The surface this nanobody covers is mostly helical, with tryptophans, leucines and a methionine lying among charged side chains and short stretches of loop. It belongs to an AlpA family transcriptional regulator from Acinetobacter.

The target sequence is: MRKLRLTKKEVCYMLSIKADKLRKLIIEDETFPRPIKDGQNRQSPVYFDLNAIEAWWQSRLENSLNNYV

The starting nanobody is: DVQLVESGGGLVQAGGSLRLSCAASGFTVSEAPMYWGRQAPGKGREWVSFILPGGAFIAYASSVKGRFTISRDNAKNTLYLQMNNLKPEDTALYYCAKVDDFSSSGIRPSWGQGTQVTVSS

Here is the predicted structure of the unmutated complex.
């Protein structure tokens, strides 16, 4: 069974980016999946839904291919 | 410089199999998002399969799921696409791509020149 949620480090590895790029994606790209807090405190760890990351990547790929001939 | 050289295309009868290769230089295939795309005559480009670093996430377009398998050989720095049970609608120029960068506006790829796959009935 595949992992359903990812840490920030795992998202960075998955997308081949560094932490600063991930932070910018979260802050500046409204289409990028929102982090999910695992707890109610401001210092609770955040995770990302695997399916959301996959769907976002597929959408980016499809949009890029539709814009190229 | 990034270079991608596809090979393994050809003419094959429906139901047959081909394995495409994409020899890469200028980067390490295991460390970049990569995909296979194709373009049939008179149609736009479509993605076929992609693989993310580490091989933990692989996906296929619905039209090829169950028939095509993406893989890589890190020792040879090569990406593969195994195509089984080929159909005439799979006829296209197949190309591999490395994702150079991405943003809210899209993906910026480097492409190979492609290898032709023609499936006869």
């Amino acid at each position: 069974m595949r992992k359903l949620r990812l840490t920030k480090k795992e998202v960075c590895y998955m997308l081949s980016i560094k932490a600063d790029k991930l932070r910018k994606l979260i802050i500046e790209d409204e289409t990028f999946p929102r982090p999910i807090k695992d707890g109610q405190n401001r210092q609770s760890p955040v995770y990302f839904d695997l399916n959301a990351i996959e769907a976002w990547w597929q959408s980016r790929l499809e949009n890029s291919l539709n814009n190229y001939v | 410089d990034v270079q991608l050289v596809e090979s393994g295309g050809g003419l094959v009868q429906a139901g047959g199999s081909l394995r495409l290769s994409c020899a890469a230089s200028g980067f390490t295939v295991s460390e970049a998002p990569m995909y296979w795309g194709r373009q049939a005559p008179g149609k736009g480009r479509e993605w076929v399969s992609f693989i993310l670093p580490g091989g933990a996430f692989i996906a296929y377009a619905s039209s090829v799921k169950g028939r095509f398998t993406i893989s890589r050989d890190n020792a040879k720095n090569t990406l593969y696409l195994q195509m089984n049970n080929l159909k005439p609608e799979d006829t296209a120029l197949y190309y591999c791509a490395k994702v150079d960068d991405f943003s809210s506006s899209g993906i910026r790829p480097s492409w190979g020149q492609g290898t032709q796959v023609t499936v006869s009935s």

Every structure and change in binding described here is predicted, and none is measured. Residues are numbered sequentially along each chain, without an antibody numbering scheme. Each candidate makes one or two swaps in the current lead, the best binder so far, and is compared with it.

What does P53A/G55E do in CDR2? The starting design cannot be placed reliably on the target, so the old residues have no contacts to consult. The pair is expected to enhance affinity and becomes the current lead. A53 rests against target M14, and their backbones form a hydrogen bond, while E55 makes no lasting contact. Removing proline frees a backbone NH and may let the loop pair with the target, though neither swap is tested alone.

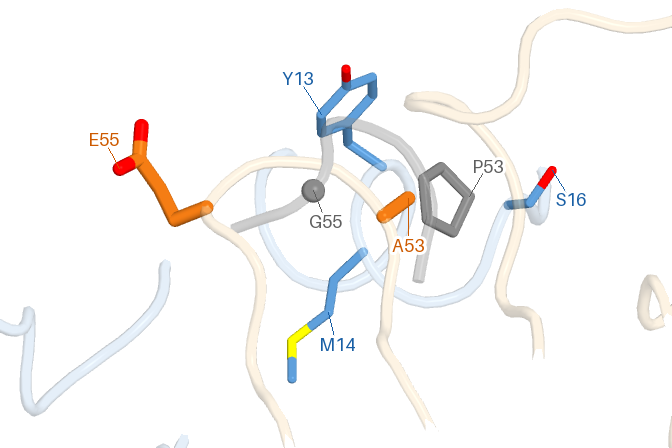
P53A/G55E near target Y13, M14 and S16, with old side chains in gray, new ones in orange and target residues in blue. Here and below, any dashes link polar atoms that lie close in one sampled model; the text goes by what most predictions agree on, which may be fewer bonds.

How does G54A/S104A fare, given that G54 grazes target Y13 and S104 has a backbone hydrogen bond with target R60? Predicted affinity is about the same, and the current lead stays. A54 still grazes Y13, while A104 keeps the bond and meets target D29, so the serine hydroxyl seems dispensable.

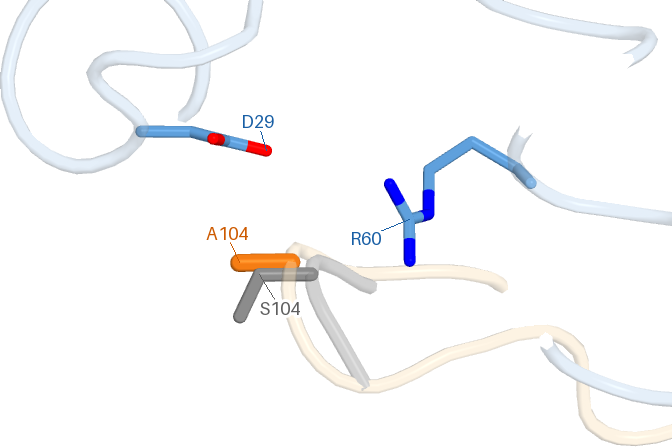
S104A beside target D29 and R60.

What if G54N puts an amide where glycine skims target Y13? The calculation has no real preference, and the swap is left behind. N54 lies against Y13, and binder S104 against target D29, but these added contacts bring no evident benefit.

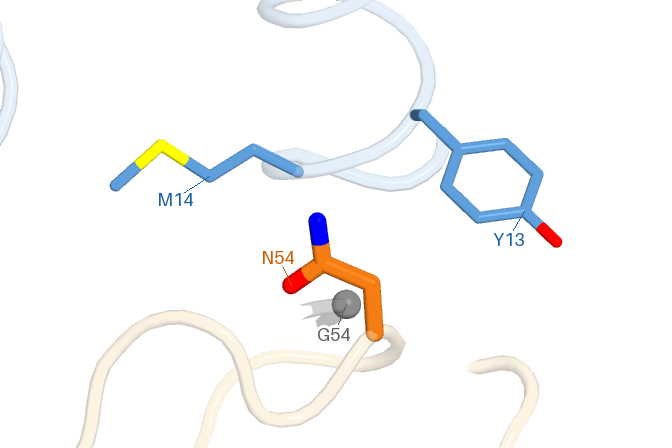
G54N with target Y13 and M14.

What comes of two tryptophans, E31W/V99W? E31 in CDR1 has a backbone hydrogen bond with target S16, and V99 in CDR3 leans on target W57. This candidate is disfavored by the calculation and dropped. It has no dependable placement on the target. An indole may be too large for the space valine fills, but either swap could be responsible.

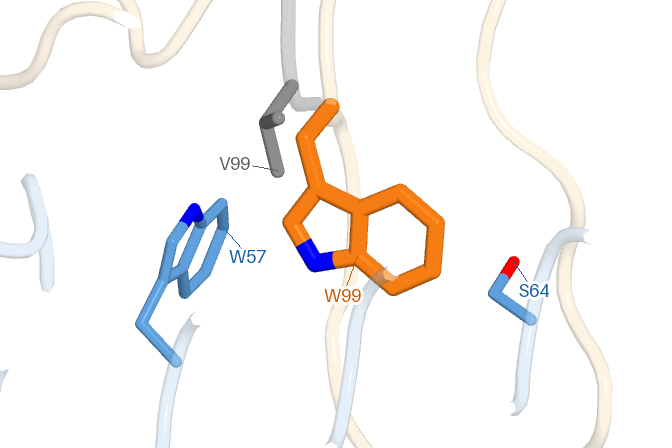
V99W with target W57 and S64.

And P33Y/A53G? P33 in CDR1 nestles against target L15 and W57, while A53 touches target M14 and bonds to its backbone. The swaps are expected to reduce affinity and are not kept. The model no longer settles on a binding position, perhaps because tyrosine crowds the site, glycine loosens CDR2, or both.

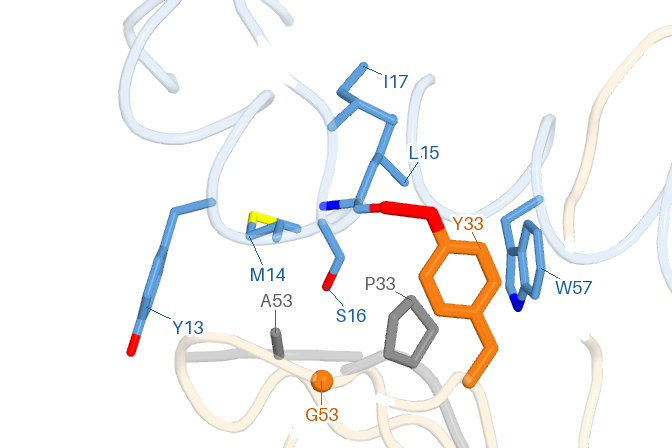
P33Y/A53G among target Y13, M14, L15, S16, I17 and W57.

Where does L52F/F57Y take the design? Binder L52 touches target M14 and W57, and binder F57 touches target M14, L50 and E54. The calculation favors the pair, making this the current lead. F52 keeps leucine's partners and adds target L15 and E54, while Y57 holds M14 and L50 and trades E54 for target L6. The broad ring at 52 plausibly fills this largely hydrophobic patch better, though this comparison cannot divide the credit.

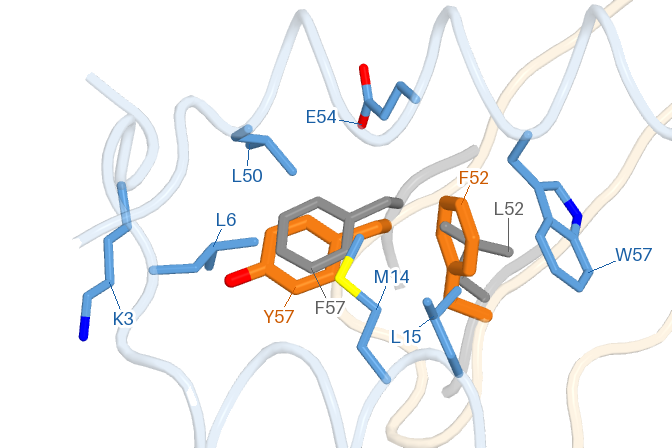
L52F/F57Y with target K3, L6, M14, L15, L50, E54 and W57.

What follows from F52K/V99F, when F52 spans target M14, L15, E54 and W57, and V99 meets that same tryptophan? The candidate is expected to reduce affinity greatly and is discarded. No reliable complex emerges. Lysine might seem a partner for E54, but burying its charge among the nonpolar neighbors is probably costly, and phenylalanine may be too bulky at 99.

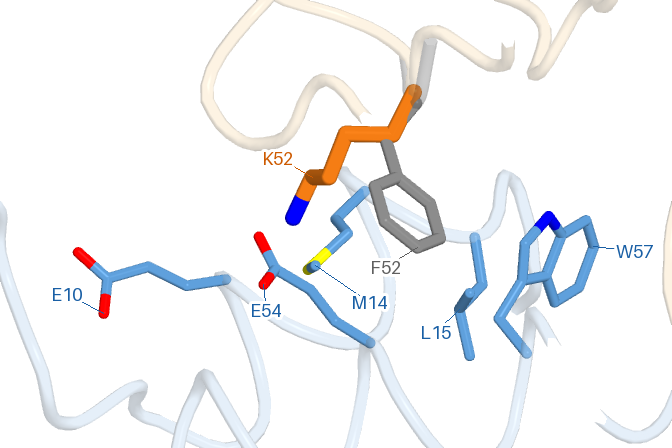
F52K, laid onto the current lead's pose, near target E10, M14, L15, E54 and W57.

How about F52S/I107F? It changes the same CDR2 ring along with I107 in CDR3, which lies across target W57, R60 and L61 and has a backbone hydrogen bond with target S64. The calculation strongly disfavors it, so the current lead stands. The binder's position is again uncertain. Serine may leave a hollow at 52, and a rigid ring may fit poorly where isoleucine meets the helix.

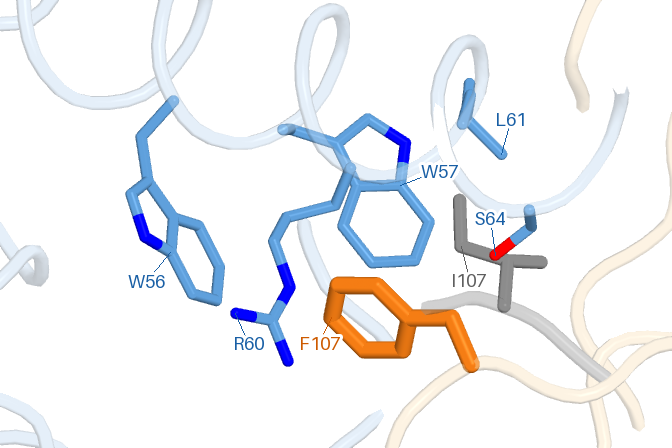
I107F with target W56, W57, R60, L61 and S64.

What is the effect of F50H/S103D? F50 in CDR2 contacts target W57, Q58 and L61, whereas S103 in CDR3 only brushes target R60. Affinity is expected to stay much the same, and neither swap is retained. H50 keeps W57 and L61, D103 remains at the fringe of R60, and binder R45 picks up target Y68. Histidine's flat ring apparently substitutes adequately, and the aspartate forms no salt bridge despite the nearby arginine.

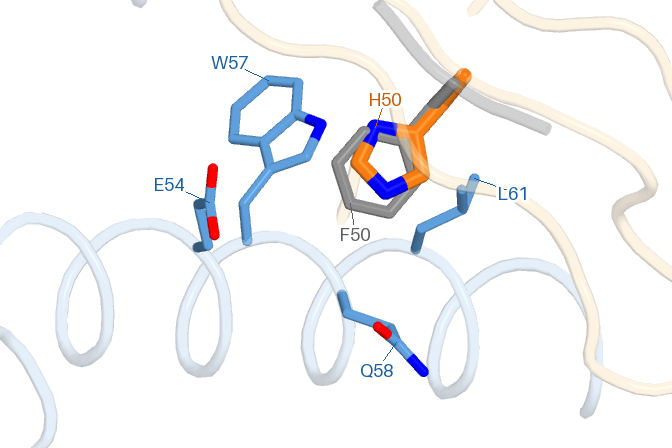
F50H with target E54, W57, Q58 and L61.

What do two methionines, A53M/S104M, bring? At present A53 sits against target M14, and S104 touches target D29 and bonds to R60. They are disfavored by the calculation and set aside. Both backbone hydrogen bonds survive, M53 adds target Y13 and S16, and M104 adds target L25. Binder P33, S103 and P109 also gain contacts with target S16, R60 and Y68, respectively. However, binder W47 loses target L65 and binder F52 loses target E54, suggesting that the longer side chains shift the fit elsewhere.

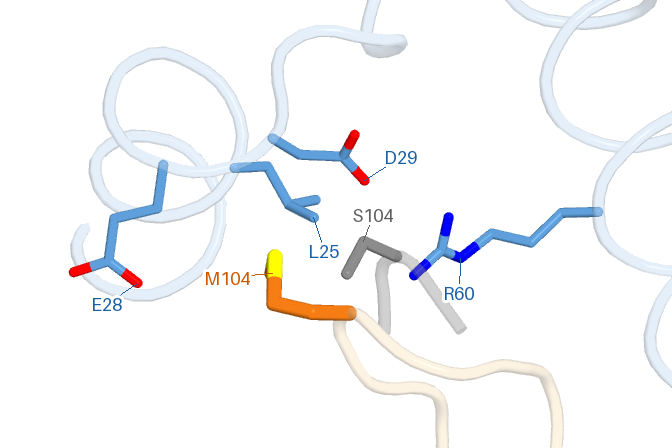
S104M near target L25, E28, D29 and R60.

Which way does P33I/Y57F go, with P33 resting on target L15 and W57, and binder Y57 on target L6, M14 and L50? It is expected to reduce affinity and is not adopted. I33 keeps proline's partners, but F57 lacks the L6 contact. Binder A53 and F102 also stop packing against target M14 and K21, respectively. The missing tyrosine hydroxyl may matter, though this pair alone cannot establish that.

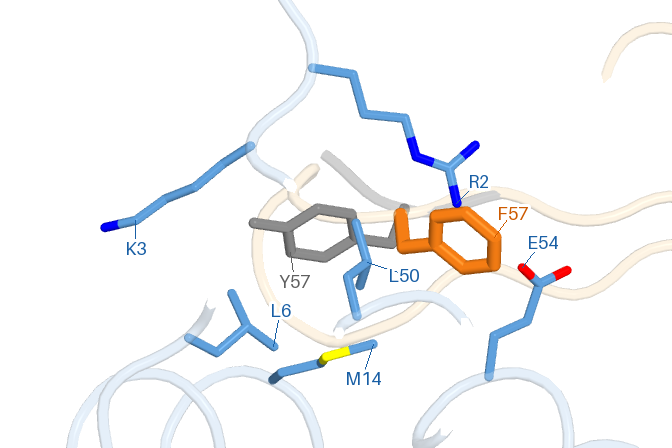
Y57F with target R2, K3, L6, M14, L50 and E54.

What happens when E31S removes the charge from a residue that hydrogen-bonds to target S16? The calculation is essentially indifferent, and E31 stays. The bond persists with serine, and binder R45 gains target Y68. Because the bond involves backbone, it probably depends little on which of these side chains is present.

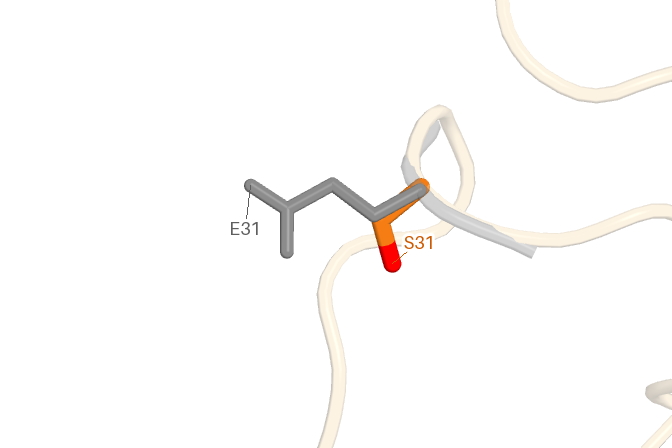
E31S, with no target residue close enough to be drawn.

What about two glycines, A53G/S105G? A53 has its contact and backbone bond with target M14, while S105 in CDR3 scarcely reaches target N63. The calculation disfavors this candidate, leaving the current lead in place. G53 retains only the bond, and G105 stays marginal. Binder F52 loses target E54, and binder F102 no longer presses on target K21. Added flexibility in either loop could make the bound shape harder to hold.

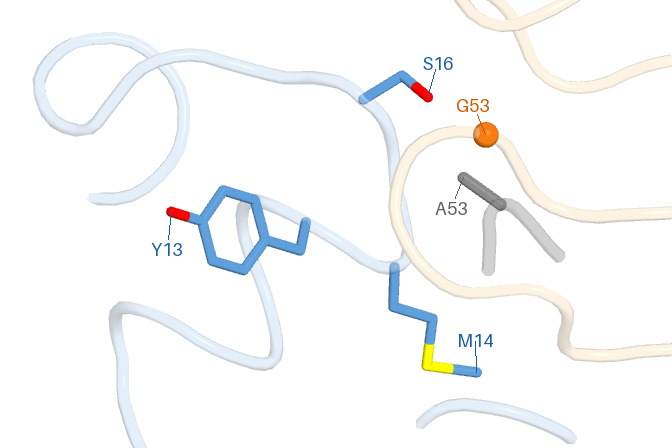
A53G beside target Y13, M14 and S16.

How does P33I behave alone, replacing the proline that touches target L15 and W57? It is expected to enhance affinity and joins the current lead. I33 has the same partners, while binder A53 loses its packing with target M14, and binder F102 with target K21 and L25. The contacts do not explain the gain, although isoleucine may fill the space more snugly. The result does point to Y57F as the liability in P33I/Y57F.

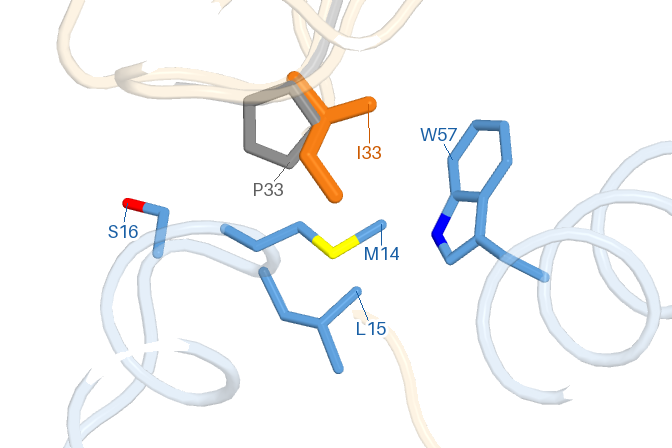
P33I with target M14, L15, S16 and W57.

What if F52L restores the original leucine where the ring covers target M14, L15, E54 and W57? The reversal is disfavored by the calculation, so F52 remains. Leucine reaches only M14 and W57, and renewed packing of binder A53 against M14 does not compensate. This single swap supports the idea that the ring's wider reach matters.

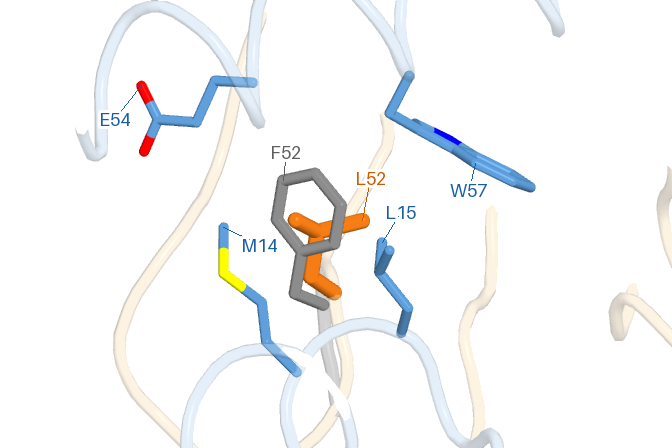
F52L with target M14, L15, E54 and W57.

What does A56G do, at a CDR2 position with no persistent target contact? The calculation favors it, and it enters the current lead. G56 has no lasting contact either, so the interface offers no direct explanation. Glycine may allow a backbone turn that is strained with alanine.

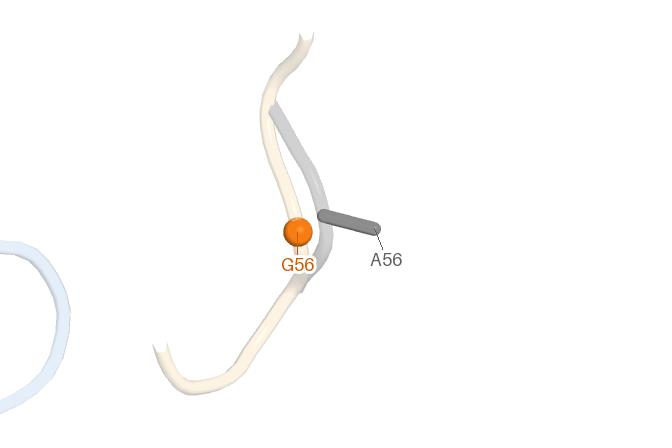
A56G, with no target residue near enough to be shown.

With G56 in the loop, how does F52L compare? F52 still contacts target M14, L15, E54 and W57. The swap is expected to reduce affinity and is rejected. Leucine again gives up L15 and E54, which suggests that the preference for phenylalanine holds with either residue at 56.

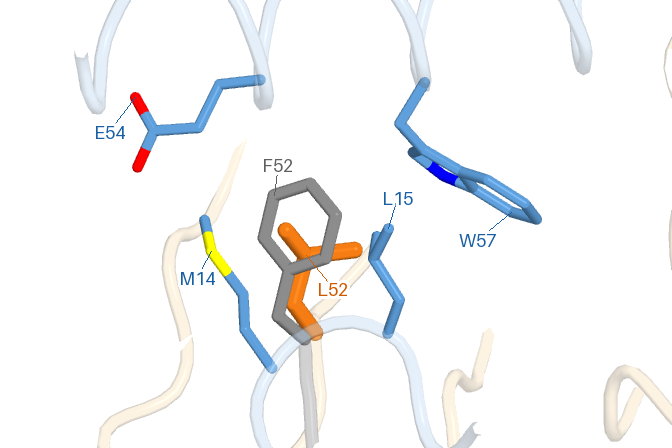
F52L in the G56 design, beside target M14, L15, E54 and W57.

The best design therefore carries P33I/L52F/P53A/G55E/A56G/F57Y. It is strongly favored over the start by the calculation, and its interface is predicted with confidence.

Its sequence is: DVQLVESGGGLVQAGGSLRLSCAASGFTVSEAIMYWGRQAPGKGREWVSFIFAGEGYIAYASSVKGRFTISRDNAKNTLYLQMNNLKPEDTALYYCAKVDDFSSSGIRPSWGQGTQVTVSS

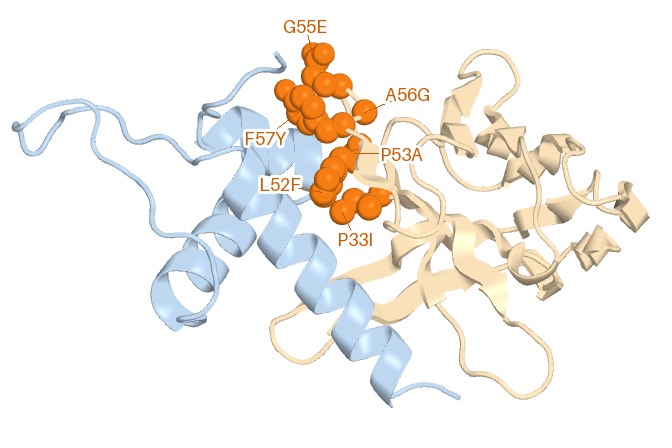
The whole final complex, with the target in pale blue, the binder in pale orange and side chains that differ from the start as orange spheres.

What, then, does this target want? The predictions favor a fitted hydrophobic cover around target W57, supplied by binder I33, F50, F52, V99, F102 and I107. Single swaps support isoleucine over proline at 33 and phenylalanine over leucine at 52, while histidine appears tolerable at 50. In CDR2, the preferred combination also has alanine at 53, bonded to the backbone of target M14, glycine at 56, and tyrosine at 57 against target M14 and L50.

Several modelled contacts around this center remain untested by swaps. Binder D101 forms a salt bridge with target K21, and binder Y35 meets target L61. Framework W47 lies along target Q58, L61, E62 and L65, and framework W111 touches target Y68.

The predictions give little reason to adopt the modest changes tried at binder positions 31, 54, 103 and 104. With the caution due to paired swaps, they argue against lysine or serine at 52, aromatic bulk at 31, 33, 99 or 107, methionines at 53 and 104, and glycines at 53 and 105.